# Substitutions in a helical minibinder against a Streptomyces GntR regulator

The starting design was a 76-residue minibinder, two helices joined by a loop, set against a GntR family transcriptional regulator from Streptomyces.

Target sequence: MAGYAEIADHFRRRIKDGDLAPGDPLPPVRQISAEFGVAGTTTNRAFAVLKREGLIKTKPGAGTVVAHRPSVSATGLARLERLERTGNPYAPGETSTAHRVMRRSCADPEIADQLGIEPYDEVVVRSHVFLQEGKPTKFAIAAYNVTATSAVPELASDTQGVTKHWKQQHKERTGREINASPEILSARFASSDELAAFGFQEDSAHAAVPVLVVEVTYHDEEGPLAYWADVHAPGQKWENDAR

Starting binder: SLKAEVAKQLKEIFKNFLQEMKAAGFDKQFDEMRKAGLKGKEADKAMDKFLAEYDAKMARYTKQFNAALAKFLAQI

Predicted structure:
Amino acid sequence: MAGYAEIADHFRRRIKDGDLAPGDPLPPVRQISAEFGVAGTTTNRAFAVLKREGLIKTKPGAGTVVAHRPSVSATGLARLERLERTGNPYAPGETSTAHRVMRRSCADPEIADQLGIEPYDEVVVRSHVFLQEGKPTKFAIAAYNVTATSAVPELASDTQGVTKHWKQQHKERTGREINASPEILSARFASSDELAAFGFQEDSAHAAVPVLVVEVTYHDEEGPLAYWADVHAPGQKWENDAR
Amino acid sequence: SLKAEVAKQLKEIFKNFLQEMKAAGFDKQFDEMRKAGLKGKEADKAMDKFLAEYDAKMARYTKQFNAALAKFLAQI
Repeated sequence: MAGYAEIADHFRRRIKDGDLAPGDPLPPVRQISAEFGVAGTTTNRAFAVLKREGLIKTKPGAGTVVAHRPSVSATGLARLERLERTGNPYAPGETSTAHRVMRRSCADPEIADQLGIEPYDEVVVRSHVFLQEGKPTKFAIAAYNVTATSAVPELASDTQGVTKHWKQQHKERTGREINASPEILSARFASSDELAAFGFQEDSAHAAVPVLVVEVTYHDEEGPLAYWADVHAPGQKWENDAR
Repeated sequence: SLKAEVAKQLKEIFKNFLQEMKAAGFDKQFDEMRKAGLKGKEADKAMDKFLAEYDAKMARYTKQFNAALAKFLAQI
């Protein structure tokens, strides 16, 4: 007997596949309930899941419809054209150094403290800049202490995908599971490195550009291993230049 | 008015961040349930747990953001 989660998955897939387009009405609750052999409350519970994700909404006088979501890819035509022309969605000269790996002294005393090291002790830093529609939107950085890189030396190499497998490899090699601290959100002005990463260099030697920062520390039972931070650029109005 | 403008910008950034996390969290949850072959009441139980944890996580993010925003606005 289908439950609400299966009904939600069914419509979720139809919306994501385009079988139900933005603005389309969903079938009435009574019809869906009859088709799945469930009570109306089960169907309504499935709808509540879709509404929580923002895939559907109740339209006054019109029932439940597939939601229109603002496109974060307002310049998507330019990105697709570049991909088709070059095989790369990034502009020439935009290095996706999407996976930069460097050894650095950890000069930030708060990060050093979170990693359980002395200031200026060596860390391995991995970073990349996420671009949406050719514009930087997020600067992601991870710092790994020597305990982490000793267990998983691949963190210090150009090996792609190492961060996907890092926790598994650490567990396999040390017998200790990696856990995340609670994420910490903060708001502050961007640093000069972050301004450069977001492309603000020309106008912004003194600019106060706000960012949202999401930080987490990874550790095992013996102590900290890694510090990750995602720095989110301010929202911008996006207009579709292609039409 | 400058404080109001900055607050508006930061709230928009946070709103977009929450929307991204919302989408990614649901994708992962449904993918894992399908991979595990969960059906019927087992799927509903897993989804109930996810929704409860998800709601708690979003409430924590909102509280942290409001506290950080208040601190930031007090500095300017």

The binder spanned two target surfaces. Its central loop and adjoining helical turns met a helical patch carrying the target's Y4, D9, R12, R45 and R52. Toward the binder's two ends, mostly hydrophobic side chains covered target strands around L185, F189 and L212.

All structures and effects on binding described here were computed, and however believable, none was measured. Each round made substitutions in the parent, the best design up to that point, and was judged against it.

## Round 1: M33F+F72Y

With M33F+F72Y, the modelled interaction got much weaker, and no reliable pose emerged. The binder's M33 had only grazed target A5, while F72 had rested against target R188 and F189. A new ring at 33 may have crowded the interface, or the tyrosine hydroxyl may have lacked a partner.

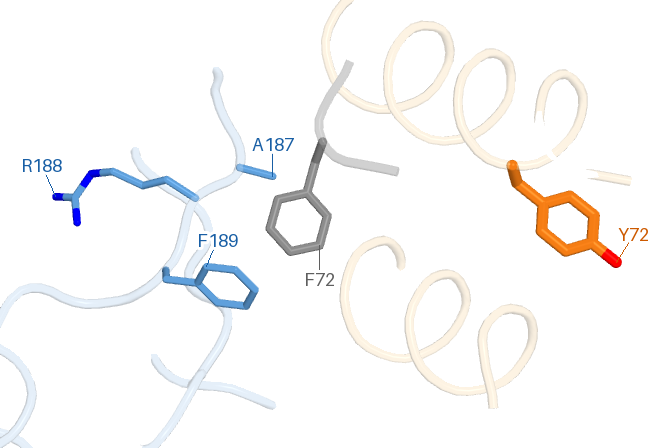
F72Y on the parent's pose near target A187, R188 and F189, with the old side chain gray, the new one orange and target residues blue. Dashes in these pictures mark polar contacts in a single prediction; some don't hold up in repeat predictions, and the text doesn't count them.

## Round 2: D44Y+M47W

D44Y+M47W was predicted to bind far more weakly and could not be placed with confidence. The binder's D44 had hydrogen-bonded to the backbone of target Y4 and A5, and M47 had lain against both. Aspartate suits exposed backbone amides near the start of a helix, and two large rings probably fitted that spot poorly.

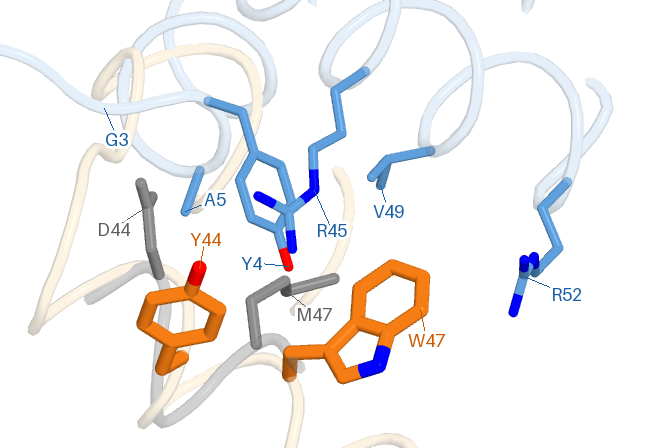
D44Y+M47W on the parent's pose, with target G3, Y4, A5 and R45.

## Round 3: F26L+F30D

Predicted binding was sharply reduced by F26L+F30D, leaving the pose uncertain. Both phenylalanines had touched target V49, with F26 also reaching R52 and E53, and F30 reaching A8, D9 and R12. Leucine offers less surface, and aspartate would put a negative charge near target D9. Either could have hurt.

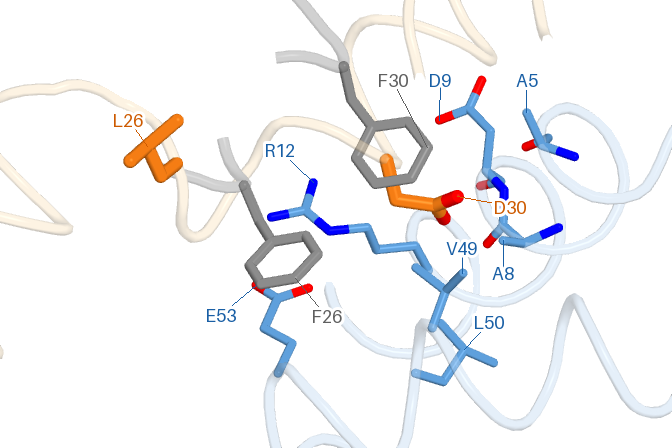
F26L+F30D on the parent's pose, with target A8, D9, R12, V49 and E53.

## Round 4: K39Y+D44N

K39Y+D44N was expected to reduce affinity greatly, and gave no dependable pose. The binder's K39 had merely brushed target E6. Asparagine keeps the size of D44 but loses its charge, which may have weakened the hold on the target backbone, although the tyrosine could also have contributed.

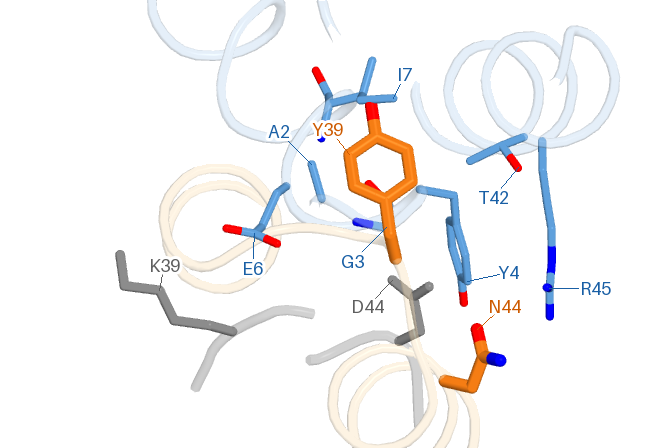
K39Y+D44N on the parent's pose, with target G3, Y4, E6 and R45.

## Round 5: R34Q+F72V

The modelled interaction became far weaker with R34Q+F72V, whose placement was unresolved. The binder's R34 had formed a salt bridge with target D9, despite the like charge of target R13 nearby. Glutamine cannot make that bridge, and valine would probably cover less of target R188 and F189 than F72 had.

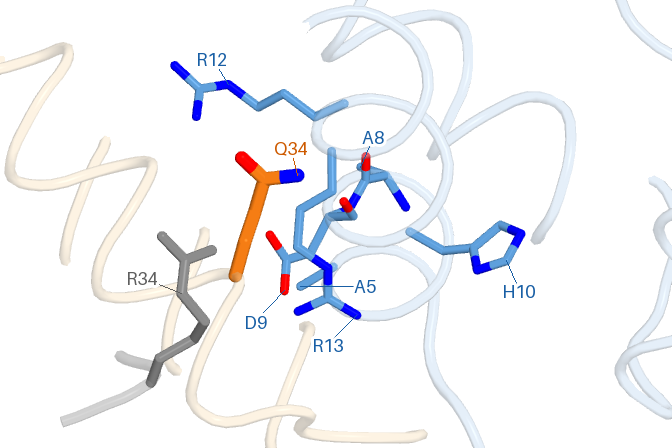
R34Q on the parent's pose, with target D9, R12 and R13.

## Round 6: D27P+F72L

D27P+F72L was predicted to bind much more weakly, in a different pose. The binder's D27 had formed salt bridges with target R12 and K16, whereas proline only skimmed target R12 and E53. L72 kept no lasting contact with the target. Proline may also have distorted the first helix, adding to the losses on both surfaces.

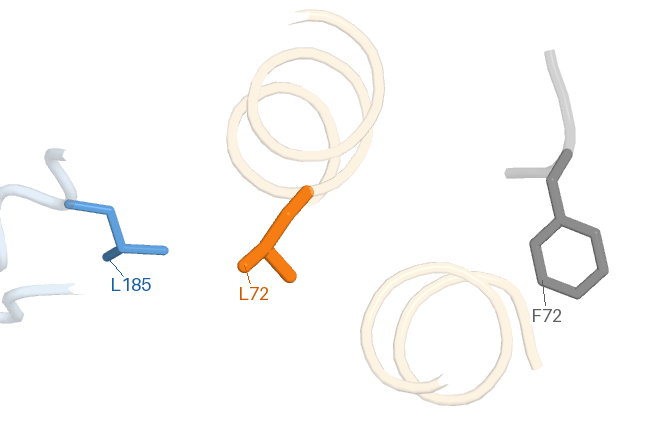
F72L near target L185, with the parent laid onto the variant's pose.

## Round 7: L10I+D44Q

For L10I+D44Q, predicted binding was greatly reduced and the pose was in doubt. The binder's L10 had nestled against target A187 and P210, where isoleucine's earlier branching might fit differently. Glutamine at 44, longer than aspartate and neutral, may have missed the backbone of target Y4 and A5.

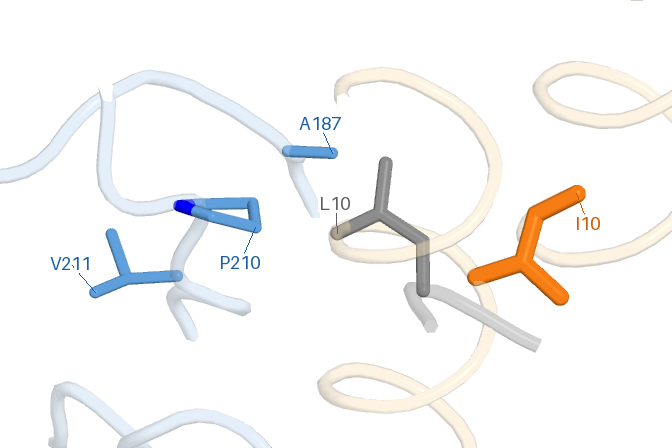
L10I on the parent's pose, with target A187, P210 and V211.

## Round 8: A43F+D48K

A43F+D48K made the modelled interaction much weaker, with no trustworthy placement. The binder's D48 had hydrogen-bonded to target Y4 and formed a salt bridge with target R45, so lysine probably turned attraction into repulsion. Phenylalanine also added bulk where A43 had just reached target A5.

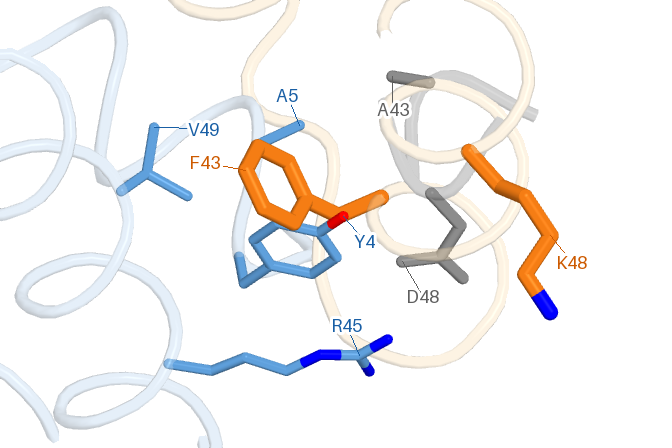
A43F+D48K on the parent's pose, with target Y4, A5, R45 and V49.

## Round 9: L10R+K39R

A large loss of affinity was expected for L10R+K39R, and its pose remained unsettled. The substitution at 39 preserved the charge near target E6. The likelier culprit was arginine at 10, which brought a charge to the nonpolar site formed by target A187 and P210.

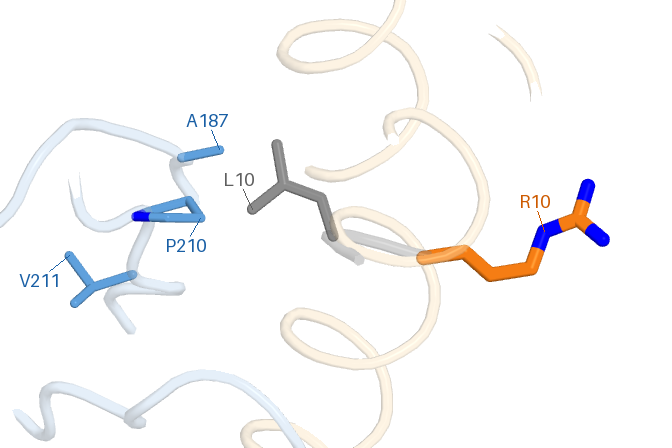
L10R on the parent's pose, with target A187, P210 and V211.

## Round 10: F26W+I76T

F26W+I76T was predicted to bind far more weakly, without a convincing pose. Tryptophan may have been too large for the space F26 had filled by target V49, R52 and E53. Threonine offered less hydrophobic surface where the binder's terminal I76 had met target F189.

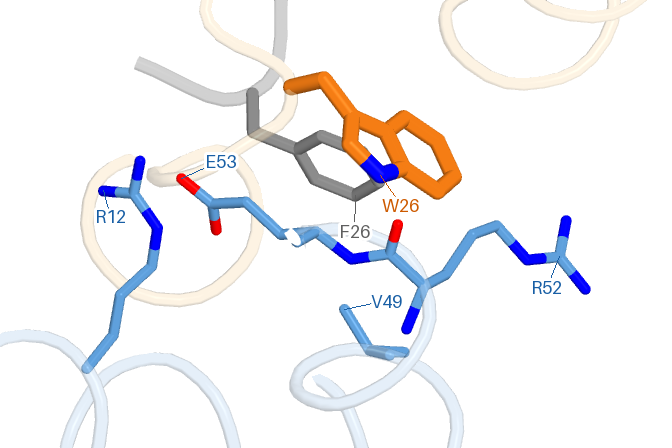
F26W on the parent's pose, with target V49, R52 and E53.

## Round 11: D44M+Q64T

Predicted binding fell steeply with D44M+Q64T, and the binder could not be reliably positioned. Methionine cannot reproduce the hydrogen bonds from the D44 carboxylate to target Y4 and A5. The shorter threonine may also have lost the bond from Q64 to the backbone of target L185.

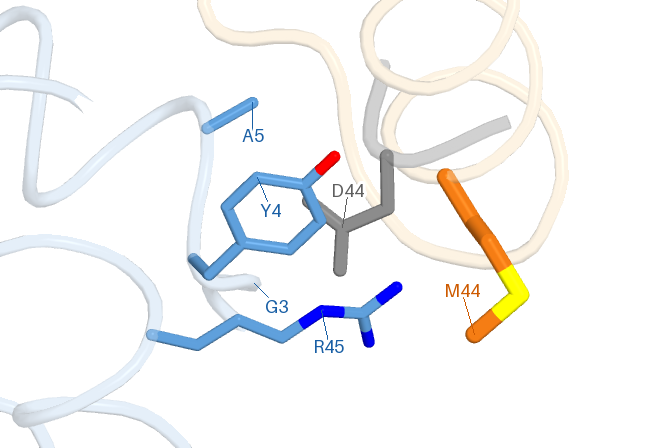
D44M on the parent's pose, with target G3, Y4, A5 and R45.

## Round 12: Q19E+R34F

With Q19E+R34F, the modelled interaction was far weaker and its geometry uncertain. The binder's Q19 had made only glancing contact with target R69. Phenylalanine at 34, like glutamine before it, could not pair with target D9, which offered a plausible shared explanation.

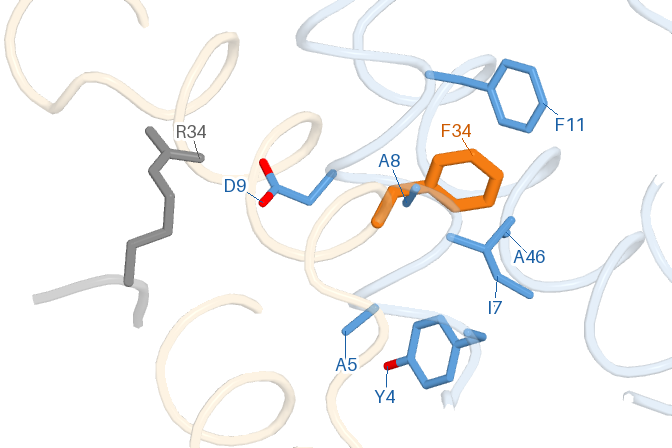
R34F on the parent's pose, with target A5, A8 and D9.

## Round 13: A4E+Q64F

A4E+Q64F was predicted to bind more tightly and became the parent. Binder position 4 had no persistent target contact before or after. F64 gave up the hydrogen bond to the backbone of target L185 and only brushed target E183, so local contacts did not explain the gain.

Elsewhere, the binder's V6, Q9 and M21 gained contacts with target F189, P210 and T75, respectively. The first helix may have settled more closely, but neither substitution could be credited alone.

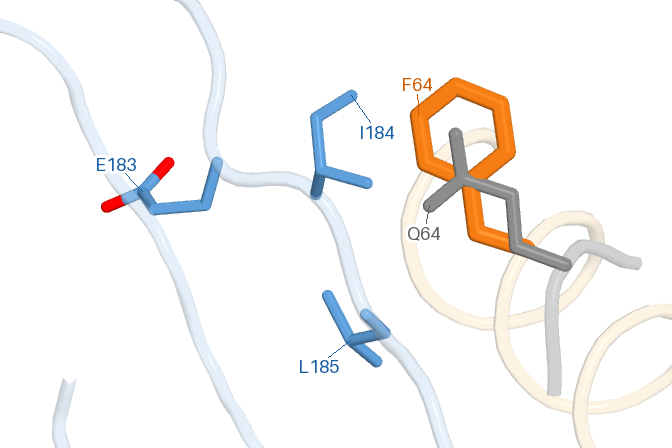
Q64F with target E183, I184 and L185.

## Round 14: D55Y+A68L

D55Y+A68L was expected to reduce affinity severely, and no credible pose was found. Tyrosine removed the charge that had paired D55 with target R52. Leucine may have been too bulky where the binder's small A68 had sat against target S186.

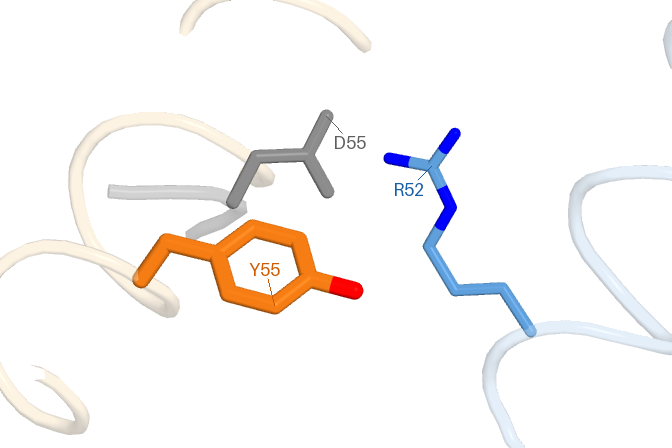
D55Y on the parent's pose, with target R52.

## Round 15: M21K+Y54L

Predicted binding was improved by M21K+Y54L, and both substitutions were carried forward. The binder's M21 had simply leaned on target T75, whereas K21 hydrogen-bonded to it and formed a salt bridge with target E183. L54 retained little of the contact Y54 had made with target R52, and a salt bridge between binder D27 and target R85 disappeared. The lysine's polar contacts probably outweighed these losses, though it was not tested alone.

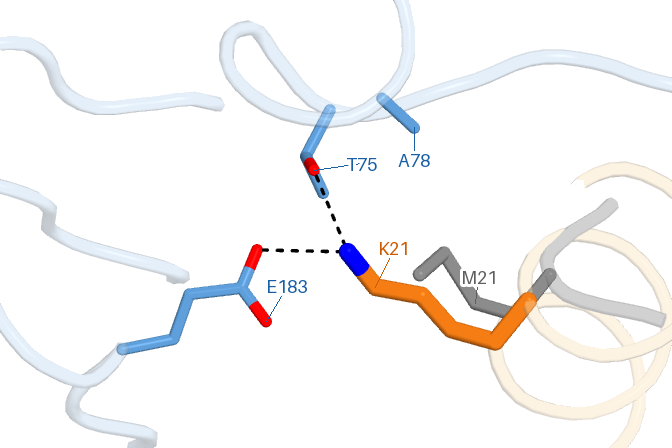
M21K with target T75, A78 and E183.

## Round 16: D27Y+D44F

The modelled interaction got much weaker with D27Y+D44F, and the pose shifted. Neither ring held a steady contact, so the salt bridges to target R12 and K16 and the hydrogen bonds to target Y4 and A5 were gone. The binder's R34 also lost target D9, and G40 lost its backbone hydrogen bond to target E6, suggesting that this whole end had loosened.

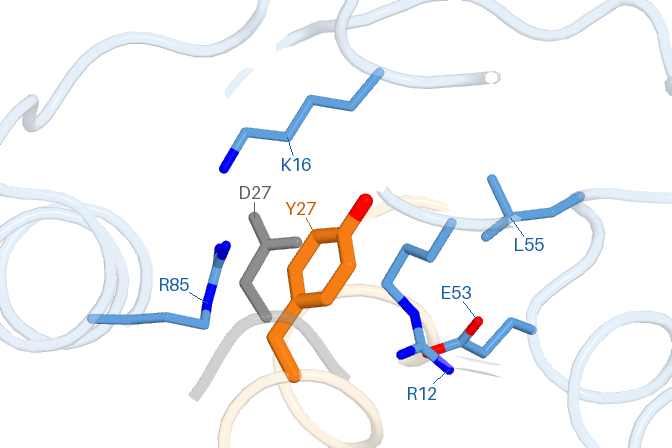
D27Y with target R12, K16, E53 and R85.

## Round 17: K22R+A43I

K22R+A43I left predicted binding essentially unchanged, so the parent was kept. Arginine at 22 grazed target R52 just as lysine had. I43 made fuller contact than alanine, reaching target A5 and E6, but this brought the pair no evident benefit.

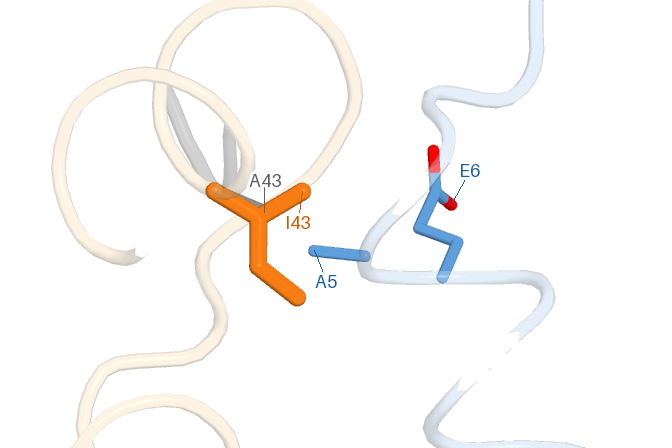
A43I with target A5 and E6.

## The resulting design

The best design came from round 15 and carried A4E+M21K+Y54L+Q64F. It was predicted to bind far more tightly than the starting design, with a confidently modelled interface.

Final binder: SLKEEVAKQLKEIFKNFLQEKKAAGFDKQFDEMRKAGLKGKEADKAMDKFLAELDAKMARYTKFFNAALAKFLAQI

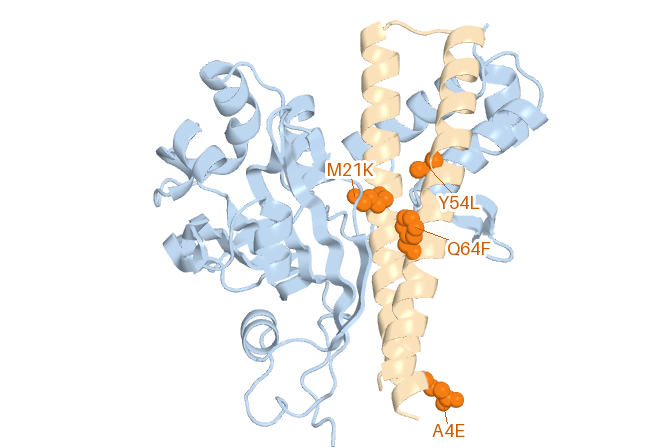
The whole final complex, with the target pale blue, the binder pale orange and side chains differing from the start as orange spheres.

## What this target wants from a binder

On the helical patch, the predictions favored keeping binder D44 against the backbone of target Y4 and A5. Every variant replacing it, including one with asparagine, had much weaker predicted binding. They also favored complementary charges: binder D27 by target R12 and K16, R34 by D9, D48 by R45, and D55 by R52. Binder F26 and F30 supplied aromatic cover around target V49.

On the strands, the favored designs placed hydrophobic binder residues L10, I13, F14, F17, F65, F72 and I76 over target L185, A187, F189, P210 and L212. Lysine at binder position 21 suited target T75 and E183, while the hydrogen bond from binder Q64 was dispensable.

The predictions argued against removing or reversing the paired charges, putting charge at binder positions 10 or 30, and replacing F26 or F72. Because substitutions always came in pairs, and most weakened variants had uncertain poses, these preferences were best supported where several rounds agreed.